Side-chain swaps in a nanobody against a PilZ domain-containing protein

The target is a PilZ domain-containing protein from Sphingomonadaceae, modelled with this sequence: MGVTILCEVRQGTRPWKMARLEDLSPGGFRIAWFPEARPELPLRIRIPGMQLLTARICWERDAVIGCEFEAPLHIAVFEHIVQSTQTA

The starting nanobody, numbered sequentially rather than by an antibody scheme, is: EVQLLESGGGEVQPGGSLRLSCAASGFTDSNYAMSWYRQAPGKQREWVSYINKNGEPDYAESVKGRFTISRDNAKNTLYLQMSSLRAEDTAVYYCAKFSSRESSDGTKLFTDVWGQGTLVTVKP

This is the structural model for those sequences.
Amino acid sequence: MGVTILCEVRQGTRPWKMARLEDLSPGGFRIAWFPEARPELPLRIRIPGMQLLTARICWERDAVIGCEFEAPLHIAVFEHIVQSTQTA
Amino acid sequence: EVQLLESGGGEVQPGGSLRLSCAASGFTDSNYAMSWYRQAPGKQREWVSYINKNGEPDYAESVKGRFTISRDNAKNTLYLQMSSLRAEDTAVYYCAKFSSRESSDGTKLFTDVWGQGTLVTVKP
Repeated sequence: MGVTILCEVRQGTRPWKMARLEDLSPGGFRIAWFPEARPELPLRIRIPGMQLLTARICWERDAVIGCEFEAPLHIAVFEHIVQSTQTA
Repeated sequence: EVQLLESGGGEVQPGGSLRLSCAASGFTDSNYAMSWYRQAPGKQREWVSYINKNGEPDYAESVKGRFTISRDNAKNTLYLQMSSLRAEDTAVYYCAKFSSRESSDGTKLFTDVWGQGTLVTVKP
């Protein structure tokens, strides 16, 4: 039972799109459906009311990707994100 | 082990052109993409351009129309043709290769390899 949030993500100059960030932790997350990923490009993450976050793609299996934040989130920031973006 | 060696940097006047090269050796797979990054003094490293295995390019907005990425598979070399150079293009330019490895459960693991960089200086 991992933490899941909905937010917008993009790579490069592609449009922002909605994604489900699953198994969210201060260090990273996965996205269960992210086809056509470009693993050499940073993943930009936009959560309303928050600074832009950056992650990199560390692994891929089928259309699932695993990602690490460029800098681990401080625990207080992580808890704020979880409390403010709970999935219904 | 993959090794990347950039070359072609130097000093150039505004509006001038340079062609950077990145010689690659030690490849163990053929299904990879390559990128150029740059780092100006006192700034974070930024992405410049990317080219996938099929030769399809993409560019950062700040260089689109001025820079052209290409690859020569016969020479294992990545190129960045830079034109209409501006002072803000002054930076150390790095090439990068994203390697992948498939683990026993079918997962692709990604790691990155970087060259040492080549300095481009656009005179004021």

All structures and binding effects described here come from computation, and none has been measured.

The first trial makes the swap T107N in the binder's CDR3 loop, and computed binding goes down. Neither the starting design nor the variant can be placed reliably on the target, so there are no contacts to explain the loss. T107 stays.

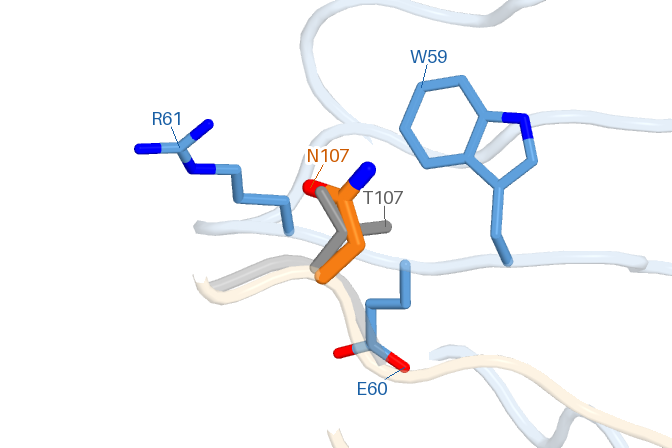
T107N beside target W59, E60 and R61, with the old side chain in gray, the new one in orange and target residues in blue. Each close-up shows one of several predicted models, with close polar atoms joined by dashes; the text follows the consensus of the predictions, so the two can differ.

Trial 2, L109K in the same loop, leaves computed binding about the same. With a positive charge in place of the hydrophobic leucine, the binder's placement remains uncertain, and the starting design is retained.

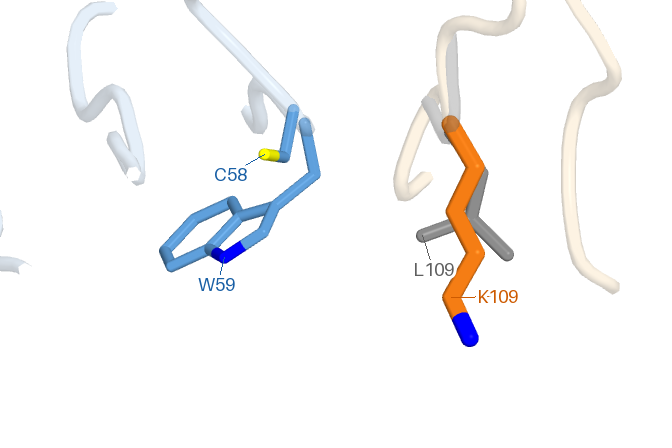
L109K with target C58 and W59.

In trial 3, the CDR3 swap D112I is predicted to boost binding greatly. The complex now has a well-defined pose, in which I112 just brushes target R56. So slight a contact hardly accounts for the gain. Removing a carboxylate that is costly to shield from water may matter more, or isoleucine may steady the loop. This variant becomes the best design so far.

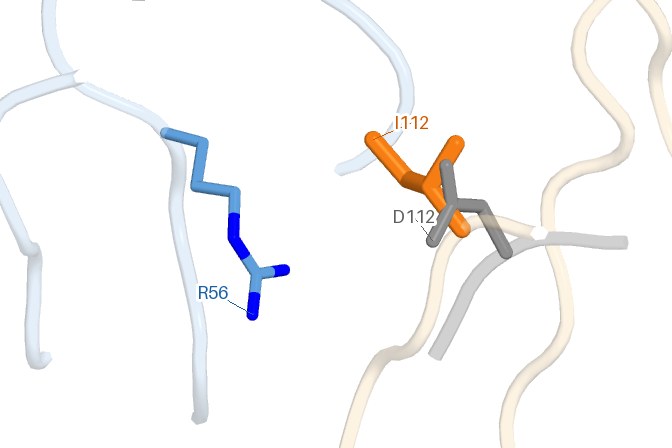
D112I with target R56.

Trial 4 adds L109R to that design, and computed binding holds steady. Leucine and arginine both only graze target C58 and W59, which suggests that the side chain is exposed enough to tolerate a charge. The swap is not kept.

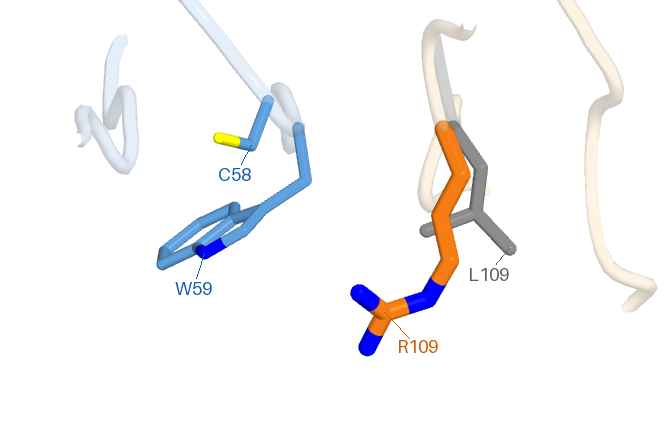
L109R with target C58 and W59.

Trial 5, D105S in CDR3, also makes little difference to predicted binding. The backbone of binder D105 hydrogen-bonds to target R61, whereas serine makes only marginal contact with that arginine. The bond appears to contribute little in this design, and D105 remains.

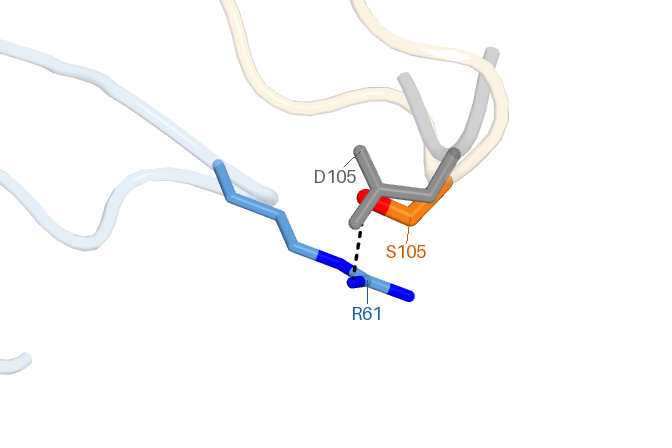
D105S with target R61.

With the CDR3 swap F110W in trial 6, computed binding goes down. Binder F110 rests against target P39 and the strand residues I57, C58, W59 and E60, and forms a main-chain hydrogen bond with C58. Tryptophan preserves that bond and adds one to E60, but no longer packs against I57 or E60. The larger indole probably fits this surface less well, and F110 stays.

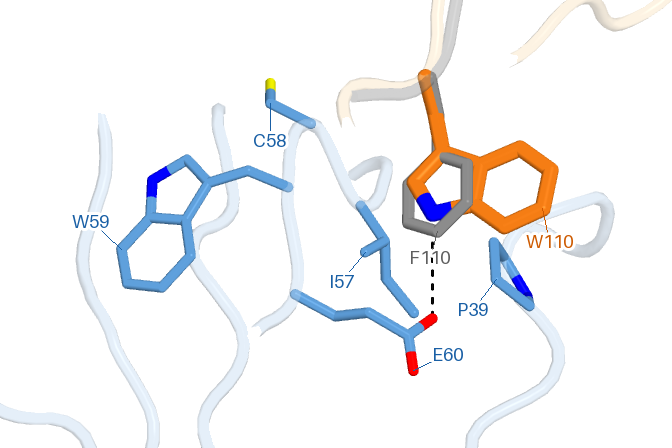
F110W with target P39 and I57 through E60.

Trial 7 tests T107V, and predicted binding is essentially unchanged. Binder T107 lies against target W59. Valine, similar in shape but without the hydroxyl, keeps this contact and also reaches target R61. A small branched side chain seems sufficient here, and threonine is retained.

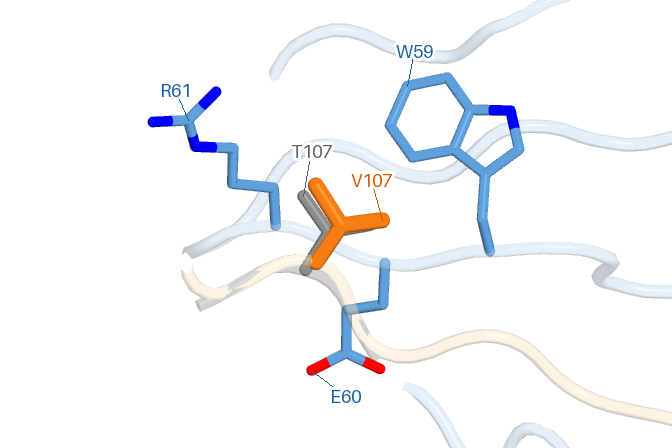
T107V with target W59, E60 and R61.

Trial 8 combines F98A and K108E, both in CDR3, and computed binding goes down sharply. Beforehand, F98 sits against target P39 and E40, and the backbone of K108 pairs with that of target E60. Afterwards, no reliable pose emerges. A glutamate held beside E60 could be repelled by it, although this trial cannot separate the two swaps. The pair is discarded.

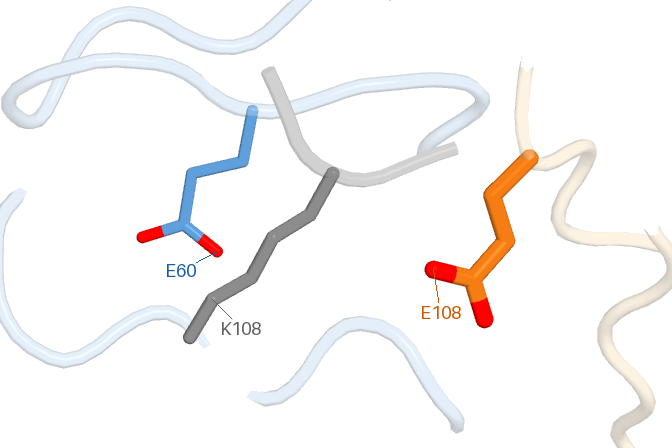
K108E with target E60, the variant laid onto the earlier design's pose.

In trial 9, D29F in CDR1 together with L109R is predicted to boost binding. Neither aspartate nor phenylalanine at binder position 29 makes a lasting target contact, and R109 skims target C58 and W59 as leucine does. Since L109R alone is neutral in trial 4, the gain presumably depends on D29F, but the contacts do not explain it. Both swaps enter the best design so far.

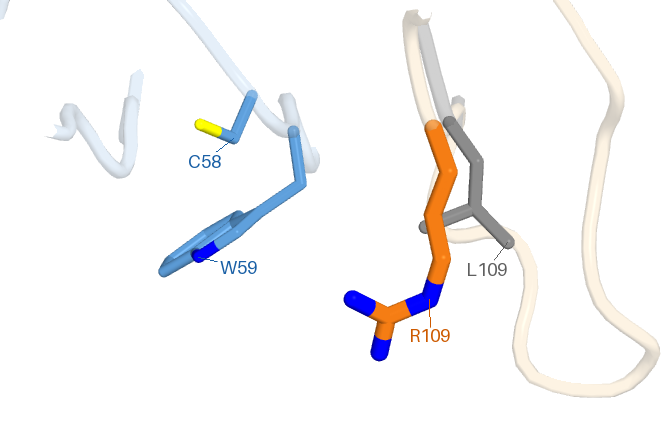
L109R beside target C58 and W59.

Trial 10 pairs S35R in CDR1 with F110L and is predicted to diminish binding. Binder S35 has no persistent partner, whereas R35 forms a salt bridge with target E60 and a hydrogen bond to the backbone of target P35. The binder adopts a different pose, in which L110 still meets target P39, W59 and E60 but loses I57 and C58, including the main-chain bond. The new polar contacts apparently do not compensate, and neither swap is kept.

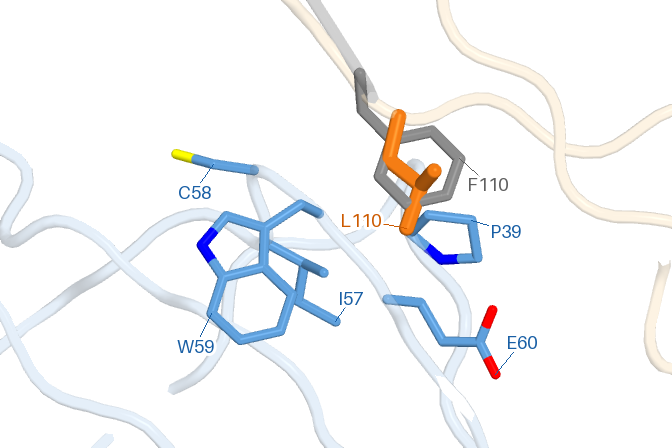
F110L with target P39 and I57 through E60.

After R109Y in trial 11, computed binding stays roughly level. Tyrosine lies more fully against target W59 than arginine does. Elsewhere, binder D58 gains a salt bridge with target R44, while binder K64 brings a like charge near that same arginine. These effects may offset one another, and R109 remains.

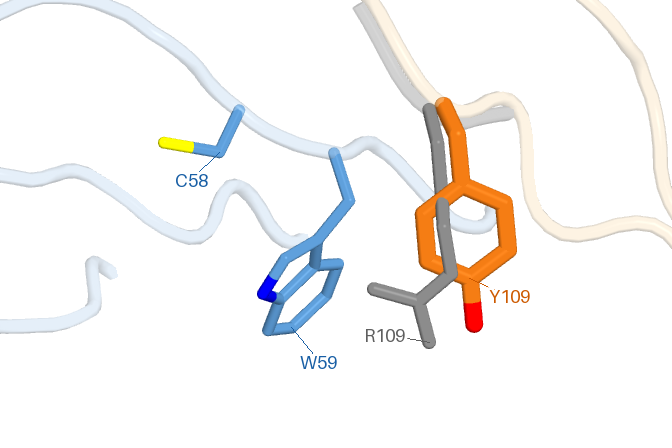
R109Y with target C58 and W59.

Trial 12 makes F98A alone, and computed binding goes up. Alanine still contacts target P39 and E40. In addition, binder S35 and framework Y37 now hydrogen-bond to the backbone of E40, and binder Q44 meets target E70. Removing the ring plausibly lets this target loop settle closer to the nanobody. The result also points to K108E as the likelier cause of the loss in trial 8, though the surrounding design differs. F98A is carried forward.

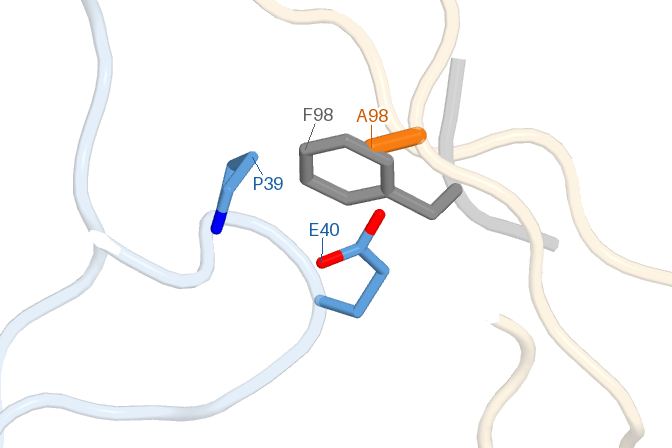
F98A with target P39 and E40.

Trial 13 introduces S35Y and R109Y, which together are predicted to diminish binding severely. Y35 keeps the bond to the target E40 backbone and Y109 leans on target W59, but the pose shifts. Binder Y37 loses its bond to E40, binder W47 trades target G12 for T54, and binder Q44 trades target E70 for P72. Binder E46 also comes close to the like-charged E70. As R109Y is tolerated in trial 11, crowding at position 35 is the more probable cause. Both swaps are dropped.

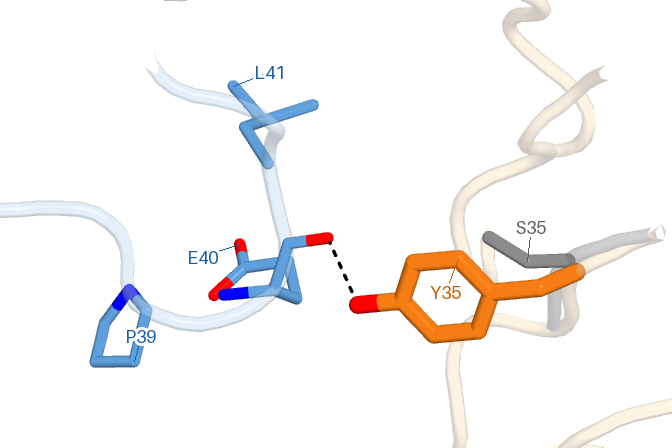
S35Y with target P39, E40 and L41, the old binder laid onto the new pose.

In trial 14, D58E in CDR2 accompanies K108A, and computed binding goes down steeply. Binder D58 nestles against target G12 and T13, hydrogen-bonds to both the backbone and the side chain of T13, and forms a salt bridge with target R38. The longer glutamate keeps G12, the backbone bond and the salt bridge, but loses the packing and side-chain bond with T13. A108 retains the main-chain bond to target E60 while giving up a positive charge near it. Either swap could be responsible, and neither is retained.

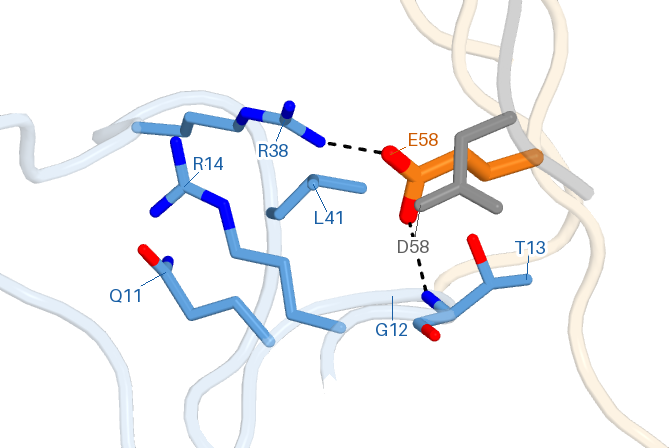
D58E with target Q11 through R14, R38 and L41.

Trial 15, K108L with F110L, is predicted to diminish binding. L108 maintains the backbone pairing with target E60 and adds packing against it. L110 keeps the bond to target C58 and gains one from its backbone to target R56, but falls out of contact with I57. Poorer filling at position 110 or the missing lysine charge could explain the decline, and the best design so far stands.

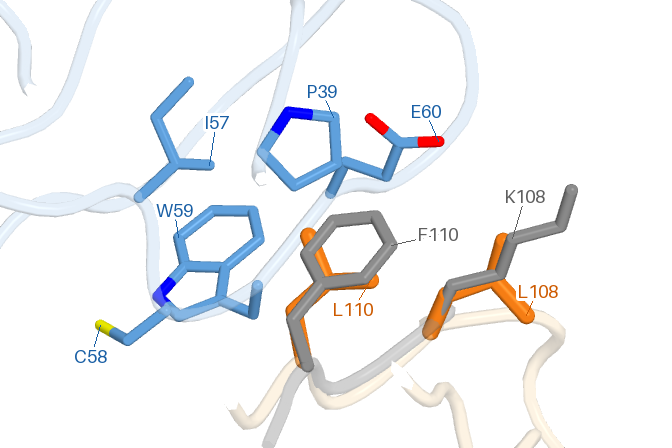
F110L and K108L with target P39 and I57 through E60.

With D105E and F110W in trial 16, computed binding goes down. At binder position 105, either acid makes both a backbone hydrogen bond and a salt bridge with target R61. W110 again gains a bond to target E60 and loses I57. The resemblance to trial 6 suggests that tryptophan is the liability, and the pair is set aside.

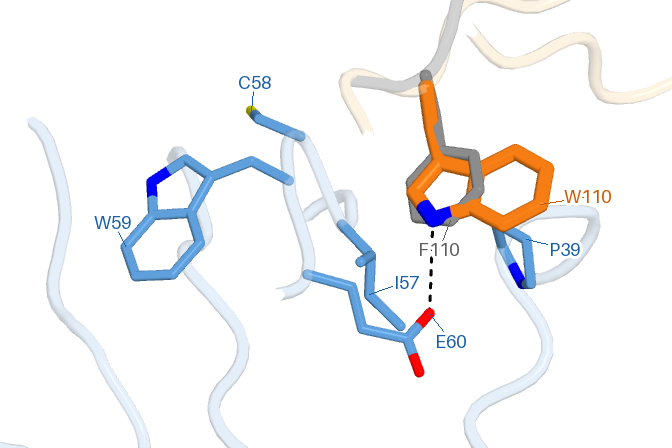
F110W beside target P39, I57, C58, W59 and E60.

Trial 17, F110V, is predicted to diminish binding. Valine preserves the main-chain bond to target C58 and the packing along C58 to E60, but reaches neither P39 nor I57. Binder Q44 gains a bond to the backbone of target E70, while binder D58 loses its salt bridge with target R38. Valine is probably too short to span the strand and the adjacent loop, so F110 stays.

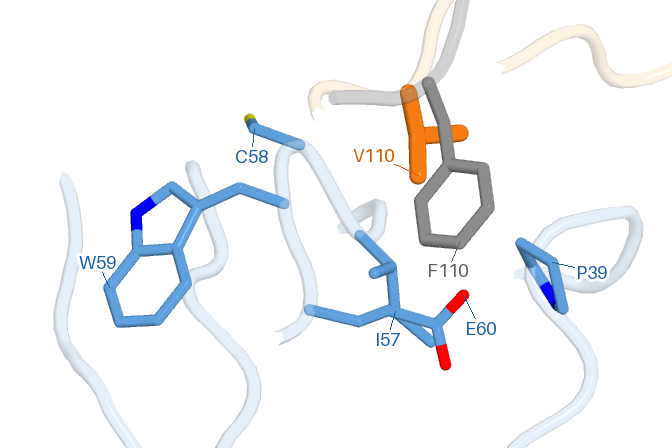
F110V with target P39 and I57 through E60.

The best design overall carries D29F, F98A, L109R and D112I, and is predicted to bind far better than the start, with a confidently modelled interface. Its sequence is: EVQLLESGGGEVQPGGSLRLSCAASGFTFSNYAMSWYRQAPGKQREWVSYINKNGEPDYAESVKGRFTISRDNAKNTLYLQMSSLRAEDTAVYYCAKASSRESSDGTKRFTIVWGQGTLVTVKP

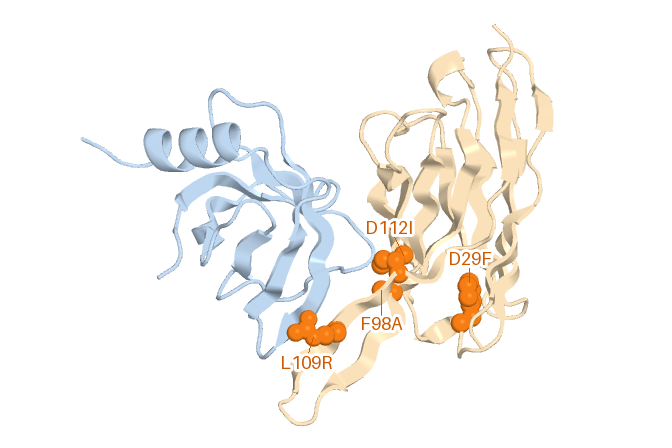
The final complex, with the target in pale blue, the binder in pale orange and side chains that differ from the start as orange spheres.

The predictions favor a binder whose CDR3 pairs with the target strand, through backbone bonds from positions 108 and 110 to target E60 and C58. Phenylalanine is preferred at 110, where every replacement tried, larger or smaller, loses target I57. A small branched residue at 107 suits target W59, while 105 and 109 tolerate some variety. Isoleucine is strongly favored over aspartate at 112, and phenylalanine may help at 29, although direct contacts explain neither.

Against the target loop from R38 to P42, the predictions favor small binder residues, alanine at 98 and serine at 35, which appear to let S35 and Y37 reach the E40 backbone. Binder A33, W47 and Y50 supply the surrounding packing, and the short acid at binder position 58 links target T13 and R38. They argue against bulk at 35 or 98 and, more tentatively because these swaps come only in pairs, against lengthening D58 or replacing K108.